A binder for this site has to solve two chemical problems at once. Arginines and acidic side chains on the target's loops need partners to repay the cost of losing water, while the aromatic and aliphatic groups among them need close nonpolar contact. The target is a DUF433 domain-containing protein from Anaerolineae, possibly a single domain of it, and the binder is a nanobody. All structures and binding changes here are computed, not measured: a model scores each predicted interface.

Target sequence: MADQPLTLDLTKYIEKRHFGERPHIRGRRIPVALIADARHKQALDITELMEAYTLTEAEVLAALLYYAENQAEIDRYERAYADASTEDWVAHGDDSFLLR

Starting nanobody: QVQLQESGGGLVQAGGSLRLSCAASGSIFSIRSMDWDRQAPGKQRELVATIYGNGNTKYADSVKGRFTISRDNAKNTVYLQMNSLKPEDTAVYYCNAEIRLRNGVVRPYWGQGTQVTVSS

Predicted structure:
Amino acid sequence: MADQPLTLDLTKYIEKRHFGERPHIRGRRIPVALIADARHKQALDITELMEAYTLTEAEVLAALLYYAENQAEIDRYERAYADASTEDWVAHGDDSFLLR
Amino acid sequence: QVQLQESGGGLVQAGGSLRLSCAASGSIFSIRSMDWDRQAPGKQRELVATIYGNGNTKYADSVKGRFTISRDNAKNTVYLQMNSLKPEDTAVYYCNAEIRLRNGVVRPYWGQGTQVTVSS
Repeated sequence: MADQPLTLDLTKYIEKRHFGERPHIRGRRIPVALIADARHKQALDITELMEAYTLTEAEVLAALLYYAENQAEIDRYERAYADASTEDWVAHGDDSFLLR
Repeated sequence: QVQLQESGGGLVQAGGSLRLSCAASGSIFSIRSMDWDRQAPGKQRELVATIYGNGNTKYADSVKGRFTISRDNAKNTVYLQMNSLKPEDTAVYYCNAEIRLRNGVVRPYWGQGTQVTVSS
């Protein structure tokens, strides 16, 4: 018997915002890139990601899979977005020490 | 603990203007970006305008030249100046902010929305 390919429809979980360019968890409007950043740079595990973003396990796993399969595209958008956001803004200057 | 509160919505005649405000409050270390989106009855929510931490802005094509996003860093507040309003601008307008928390995690917050109704 020939094997049939397994498929997963990520559009159940992922939609694009920011002028059609930035993927987010559908219905919750949490960017895939933020979930991936928390996983990879802050080393949060799946349970911690679920708690930090109030997401189901399926939503977290869908975001991480989407990131893994679209990493170059997402990193390109997030580099431009992060460069625009590297000068976080706050009401006063004391918080700027926390951002350096 | 972070809250976003929109204000400034209302009823206005076509060709008129409104200014929406979105004030962020609570335990905020920093704001990476703030944006406005809108949702008309029976339509999908769409992103209208974004202002980033460096002050750069981006707009949906449908509002370019008519809407202006700006911010007041002292008040943690973003504004949407809406000029030359059209009936198709009728929607609930939501603000959204990406906010860095003390633990370094960046997460979005959004408000409850403010209704804008443009009559012909």

Numbering runs sequentially along each chain, with no antibody scheme. Mutations are always in the nanobody, and target residues are identified as such. Each trial is compared with the baseline, the best design so far.

Trial 1 makes S30R/K58Q/V105L. In CDR1, S30 hydrogen-bonds to target D88; in CDR2, K58 lies against target F19 and pairs with target E21; in CDR3, V105 touches target L44 and Y53. The variant ranks better and becomes the baseline. R30 bonds to the backbone of target S85, while Q58 keeps only target F19 and L105 only target Y53. Nanobody I31 and R100 also lose their bonds to target W89 and D88. With so much given up, the contacts do not explain the gain.

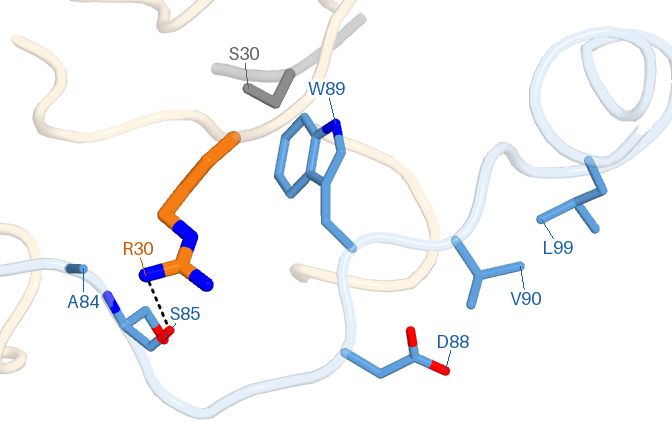
S30R near target S85, D88 and W89, with the old side chain gray, the new one orange and target residues blue. These views use one predicted model apiece and draw its polar contacts as dashes; the text counts only contacts that most of the models share.

Trial 2 tries Y52K/G104L/P108I. Y52 rests on target Y81, the G104 backbone bonds to target Q42, and P108 touches target I30. This design ranks better, so all three mutations carry forward. K52 lies along target Y81 and A84, L104 only grazes target Q42, and I108 settles against target P31 and L34. Nanobody T50 also picks up target F19. Broader nonpolar contact may outweigh the lost hydrogen bond.

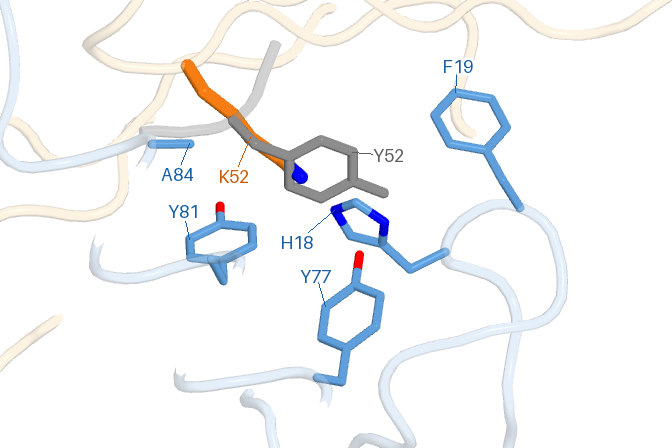
Y52K among target H18, F19, Y81 and A84.

Trial 3 introduces M34A/G53P/R100K. M34 packs against target W89, G53 skims the target around A84 and S85, and R100 by now has no stable partner. The result ranks better and is the new baseline. A34 makes no lasting contact, but P53 meets the ring of target Y81 and K100 forms a salt bridge with target D83. Nanobody R32 also engages target D83 and the Y81 backbone. Two cations at one carboxylate are a plausible source of the gain, and proline may help by stiffening CDR2.

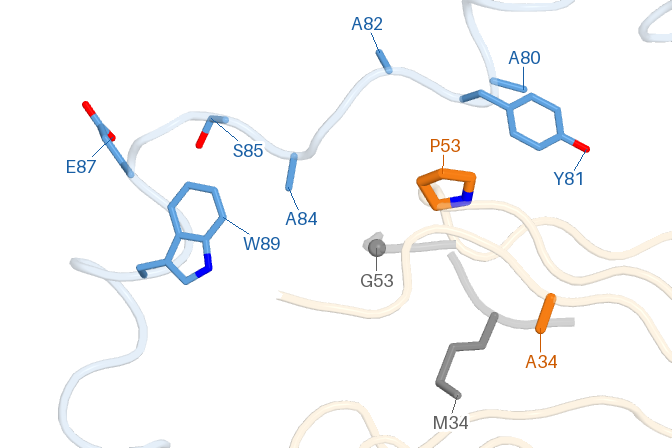
G53P and M34A, with target Y81, A84 and W89.

Trial 4 tests T50S/K52Y/Y59W. T50 contacts target H18 and F19, K52 now pairs with target E21 while touching target Y81, and Y59 only brushes target F19. The variant ranks worse and is set aside. S50 scarcely reaches its partners, Y52 lies against target H18 and Y81 without the salt bridge, and W59 stays peripheral. The nanobody shifts, and its R32 loses both bonds. Removing a methyl group and a charge probably loosens the CDR2 fit.

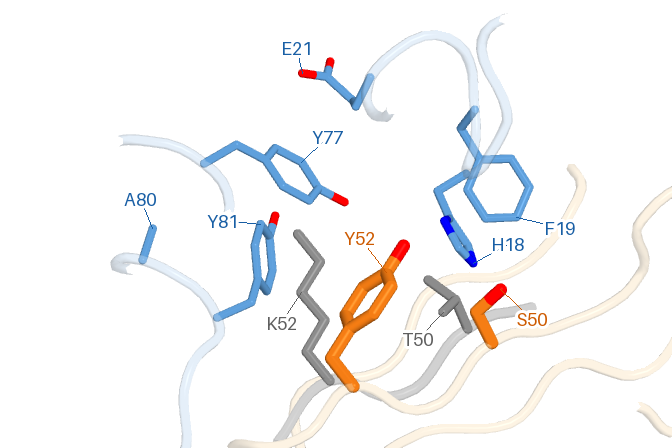
K52Y and T50S beside target H18, F19, E21 and Y81.

In trial 5, R32K/Q58V/N96E, R32 starts out bonded to target D83 and the Y81 backbone, Q58 rests on target F19, and N96 hardly touches target R29. The combination ranks far worse. V58 keeps its contact and E96 gains salt bridges to target R17 and R29, but K32 holds nothing steadily. Lysine preserves the charge, yet may be unable to replace arginine's broad, multi-donor guanidinium group.

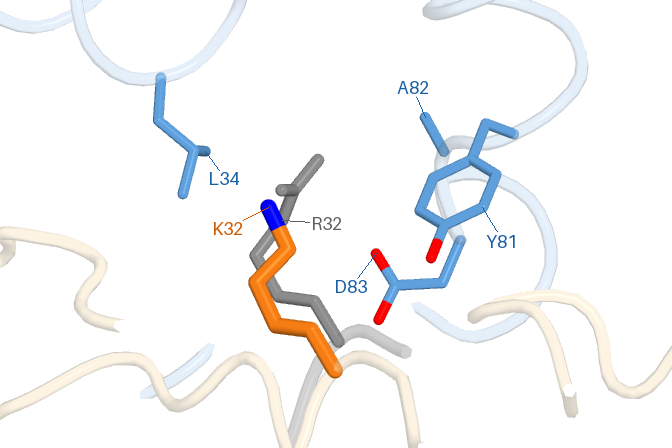
R32K near target Y81, A82 and D83.

Trial 6 makes S33L/D35Q/Q58M. S33 touches target Y81, Q58 touches target F19, and D35 both hydrogen-bonds to target H18 and pairs with target R29. It ranks worse than the baseline. L33 keeps its partner, M58 adds contact with target E21, and Q35 hydrogen-bonds to target H18 and R29. Trading a salt bridge for a neutral bond is a likely cost.

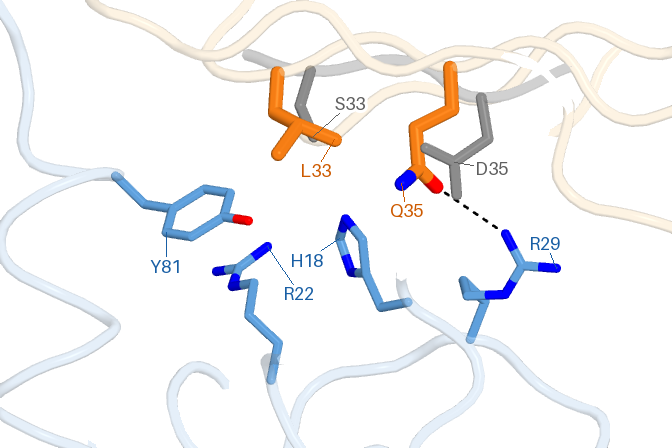
D35Q and S33L, with target H18, R29 and Y81.

Trial 7 applies Y59N/L104Y/I108L. Y59 and L104 sit at the fringes, near target F19 and Q42 respectively, while I108 spans target I30, P31 and L34. The design ranks worse. N59 and Y104 remain marginal, but L108 moves toward target R29 and I30, leaving the other two. Nanobody K52 also loses target E21. Leucine matches isoleucine in size, so its different branching may suit this patch less well.

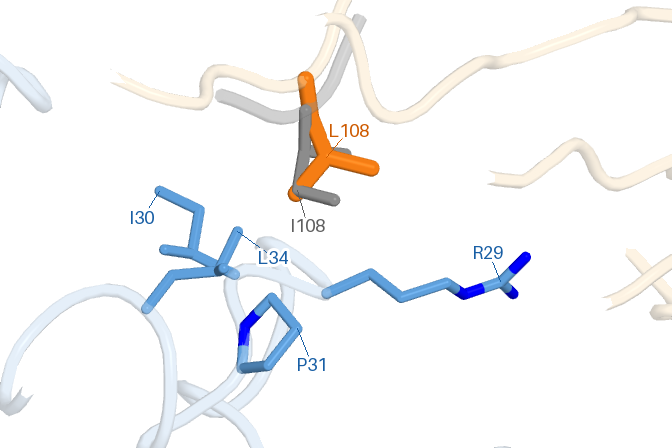
I108L against target R29, I30, P31 and L34.

Trial 8 combines R32F/D35P/N54G, replacing the arginine at target D83, the aspartate at target H18 and R29, and an asparagine that barely reaches target A80. The variant ranks far worse, and the model cannot place it reliably. There are no new contacts to read, but two charged anchors are gone, and proline may distort the strand at position 35.

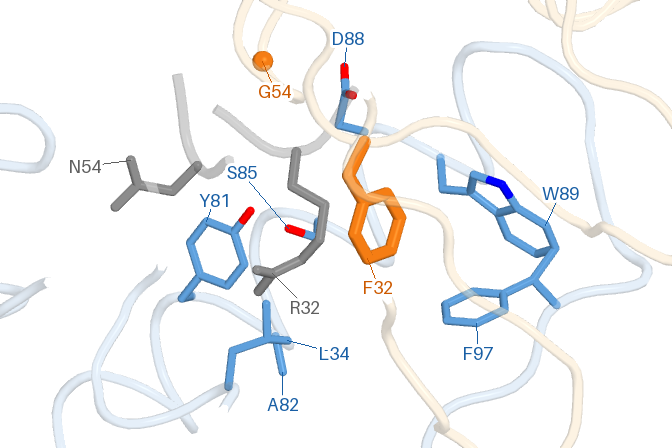
R32F and N54G, with target Y81, A82, D88 and W89.

Trial 9 brings in K52S/N54S/I108M. K52 links target E21 and Y81, N54 is nearly free, and I108 covers the patch around target P31. This ranks far worse. M108 keeps all three partners and S54 stays marginal, while S52 retains only target Y81. The pose moves and nanobody R32 loses its bonds, suggesting that lysine's reach to target E21 helps orient the binder.

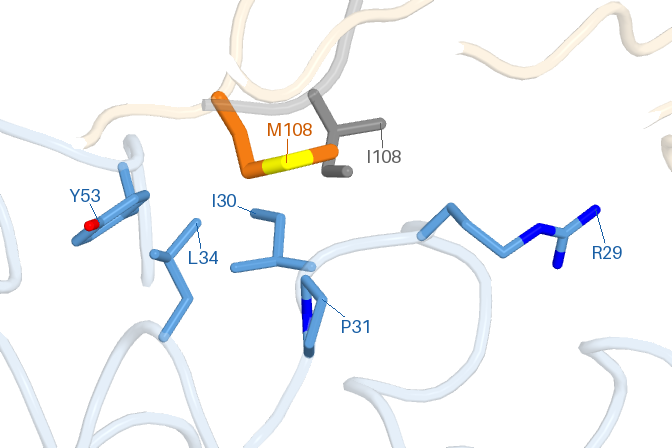
I108M beside target I30, P31 and L34.

Trial 10 is K52Y/P53S/Q58D, all in CDR2, where K52 pairs with target E21, K52 and P53 touch target Y81, and Q58 meets target F19. Against the baseline it ranks far worse. Y52 and D58 keep their ring contacts, S53 moves to target A82, and nanobody N54 gains bonds to the target backbone. However, the pose shifts and nanobody R32 loses its backbone bond. Removing a cation and adding an anion near target E21 is probably unfavorable.

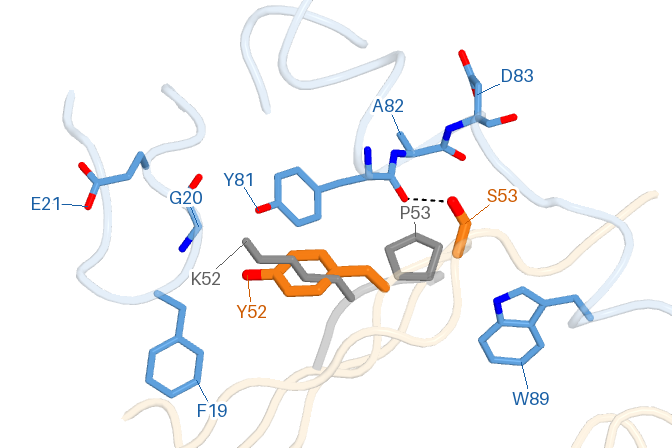
P53S and K52Y near target E21, Y81 and A82.

Trial 11 makes F29H/R32K/Y59K. F29 has no regular partner, R32 holds target Y81 and D83, and Y59 skims target F19. The variant ranks worse. H29 and K59 add nothing, and K32 lies against target D88 in a shifted pose. Nanobody K100 loses target D83 too, so arginine at 32 may support neighboring contacts as well as its own.

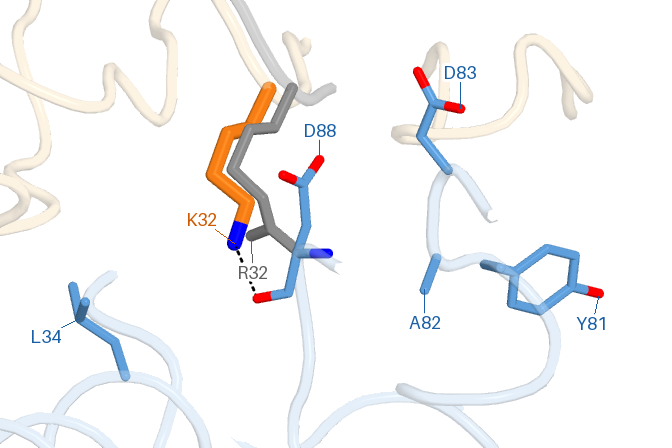
R32K with target Y81, D83 and D88.

Trial 12 tests D35A/L105E/R107Y. D35 binds target H18 and R29, L105 leans on target Y53, and R107 bonds to the backbone of target A52. It ranks far worse, with no trustworthy binding geometry. Any of the three could be responsible: alanine removes a salt bridge, glutamate puts charge at a nonpolar contact, and tyrosine may miss the backbone bond.

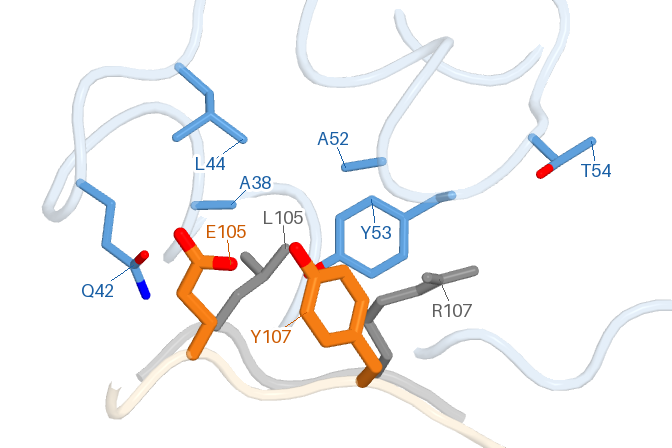
L105E and R107Y near target A52 and Y53, with the variant laid onto the baseline's pose.

Trial 13 tries F29M/P53I/E98W. F29 is unengaged, P53 rests on target Y81, and E98 in CDR3 pairs with target R22 while touching target L34. The design ranks far worse, and its placement is uncertain. Tryptophan plausibly crowds the interface and leaves the target's arginine without its counter-charge.

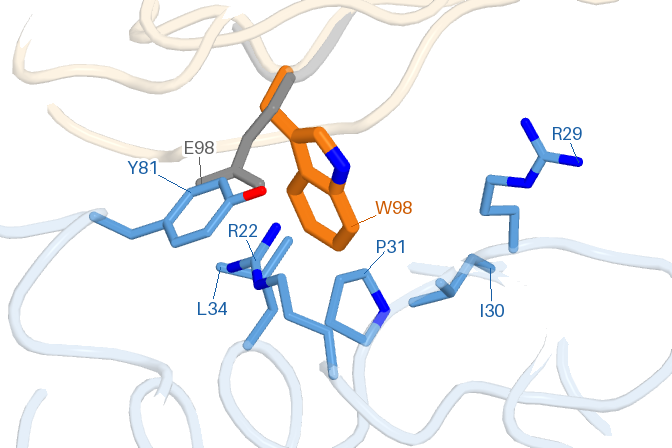
E98W near target R22 and L34, with the variant overlaid on the baseline's pose.

Trial 14 introduces R30Y/Q58N/I108L. In this baseline R30 pairs with target D83 and lies against target W89, Q58 touches target F19, and I108 spans target I30, P31 and L34. The result ranks far worse. N58 adds a hydrogen bond to target E21, but Y30 finds no stable contact and L108 keeps only target I30. As the pose shifts, nanobody R32 and K100 also release target D83, and losing that whole charge cluster likely matters most.

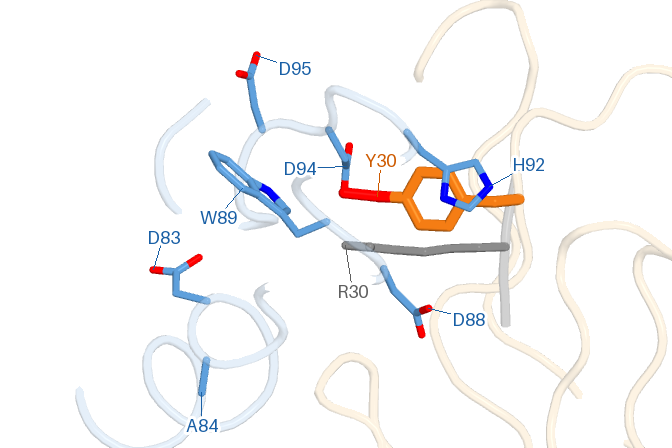
R30Y near target D83, D88 and W89.

Trial 15 makes F29L/D35N/Y59W. F29 and Y59 contribute little contact, whereas D35 engages target H18 and R29. The variant ranks worse. L29 and W59 remain bystanders, and N35 scarcely touches either former partner. Since asparagine has nearly the shape of aspartate, the missing charge is the likeliest cause.

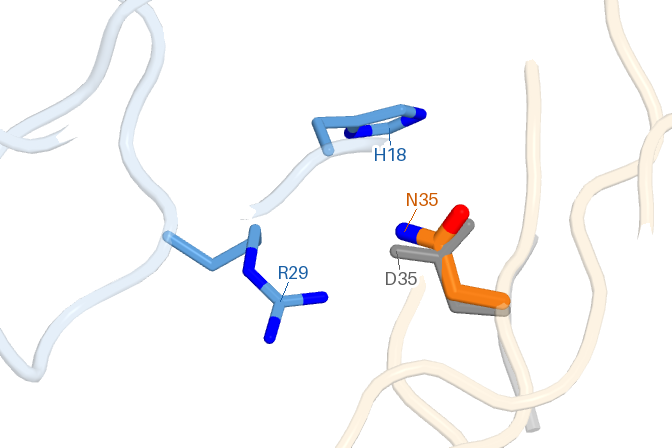
D35N beside target H18 and R29.

Trial 16 applies R32Y/E98K/L105I to residues that contact target D83, R22 and Y53, respectively. It ranks far worse, and no dependable pose emerges. Tyrosine probably forfeits one salt bridge, while lysine would turn another into repulsion.

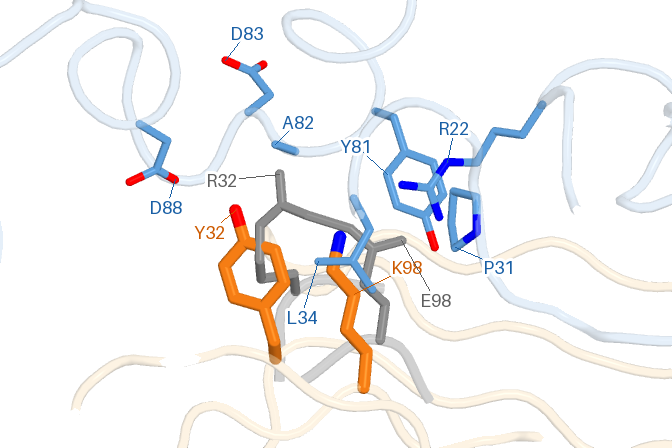
R32Y and E98K, with target R22, Y81 and D83.

The best design is the baseline from trial 3, carrying S30R/M34A/Y52K/G53P/K58Q/R100K/G104L/V105L/P108I. It ranks far better than the start in predicted binding, and its modelled interface is moderately confident.

Best nanobody: QVQLQESGGGLVQAGGSLRLSCAASGSIFRIRSADWDRQAPGKQRELVATIKPNGNTQYADSVKGRFTISRDNAKNTVYLQMNSLKPEDTAVYYCNAEIKLRNLLVRIYWGQGTQVTVSS

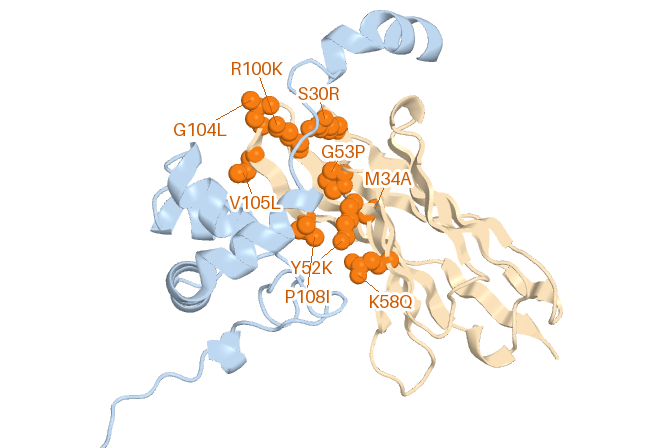
The whole complex, with the target pale blue, the nanobody pale orange and side chains that differ from the start as orange spheres.

Every trial changes three residues, so preferences at single positions are inferences. The predictions favor matching the target's charges locally. Target D83 takes cations at nanobody positions 30, 32 and 100, with arginine preferred at 32, and target E21 takes lysine at 52. The target's arginines take acids: nanobody D35 and D37 for R29, and nanobody E98 for R22.

Around these pairs, the predictions favor close packing: nanobody L47, T50 and Q58 at target H18 or F19, nanobody S33 and P53 at target Y81, nanobody L105 and V106 at target Y53, and isoleucine at 108 across target I30, P31 and L34. They argue against neutralizing or reversing the paired charges, putting aromatic rings in their place, or assuming that a lookalike such as lysine for arginine, asparagine for aspartate or leucine for isoleucine will do the same job.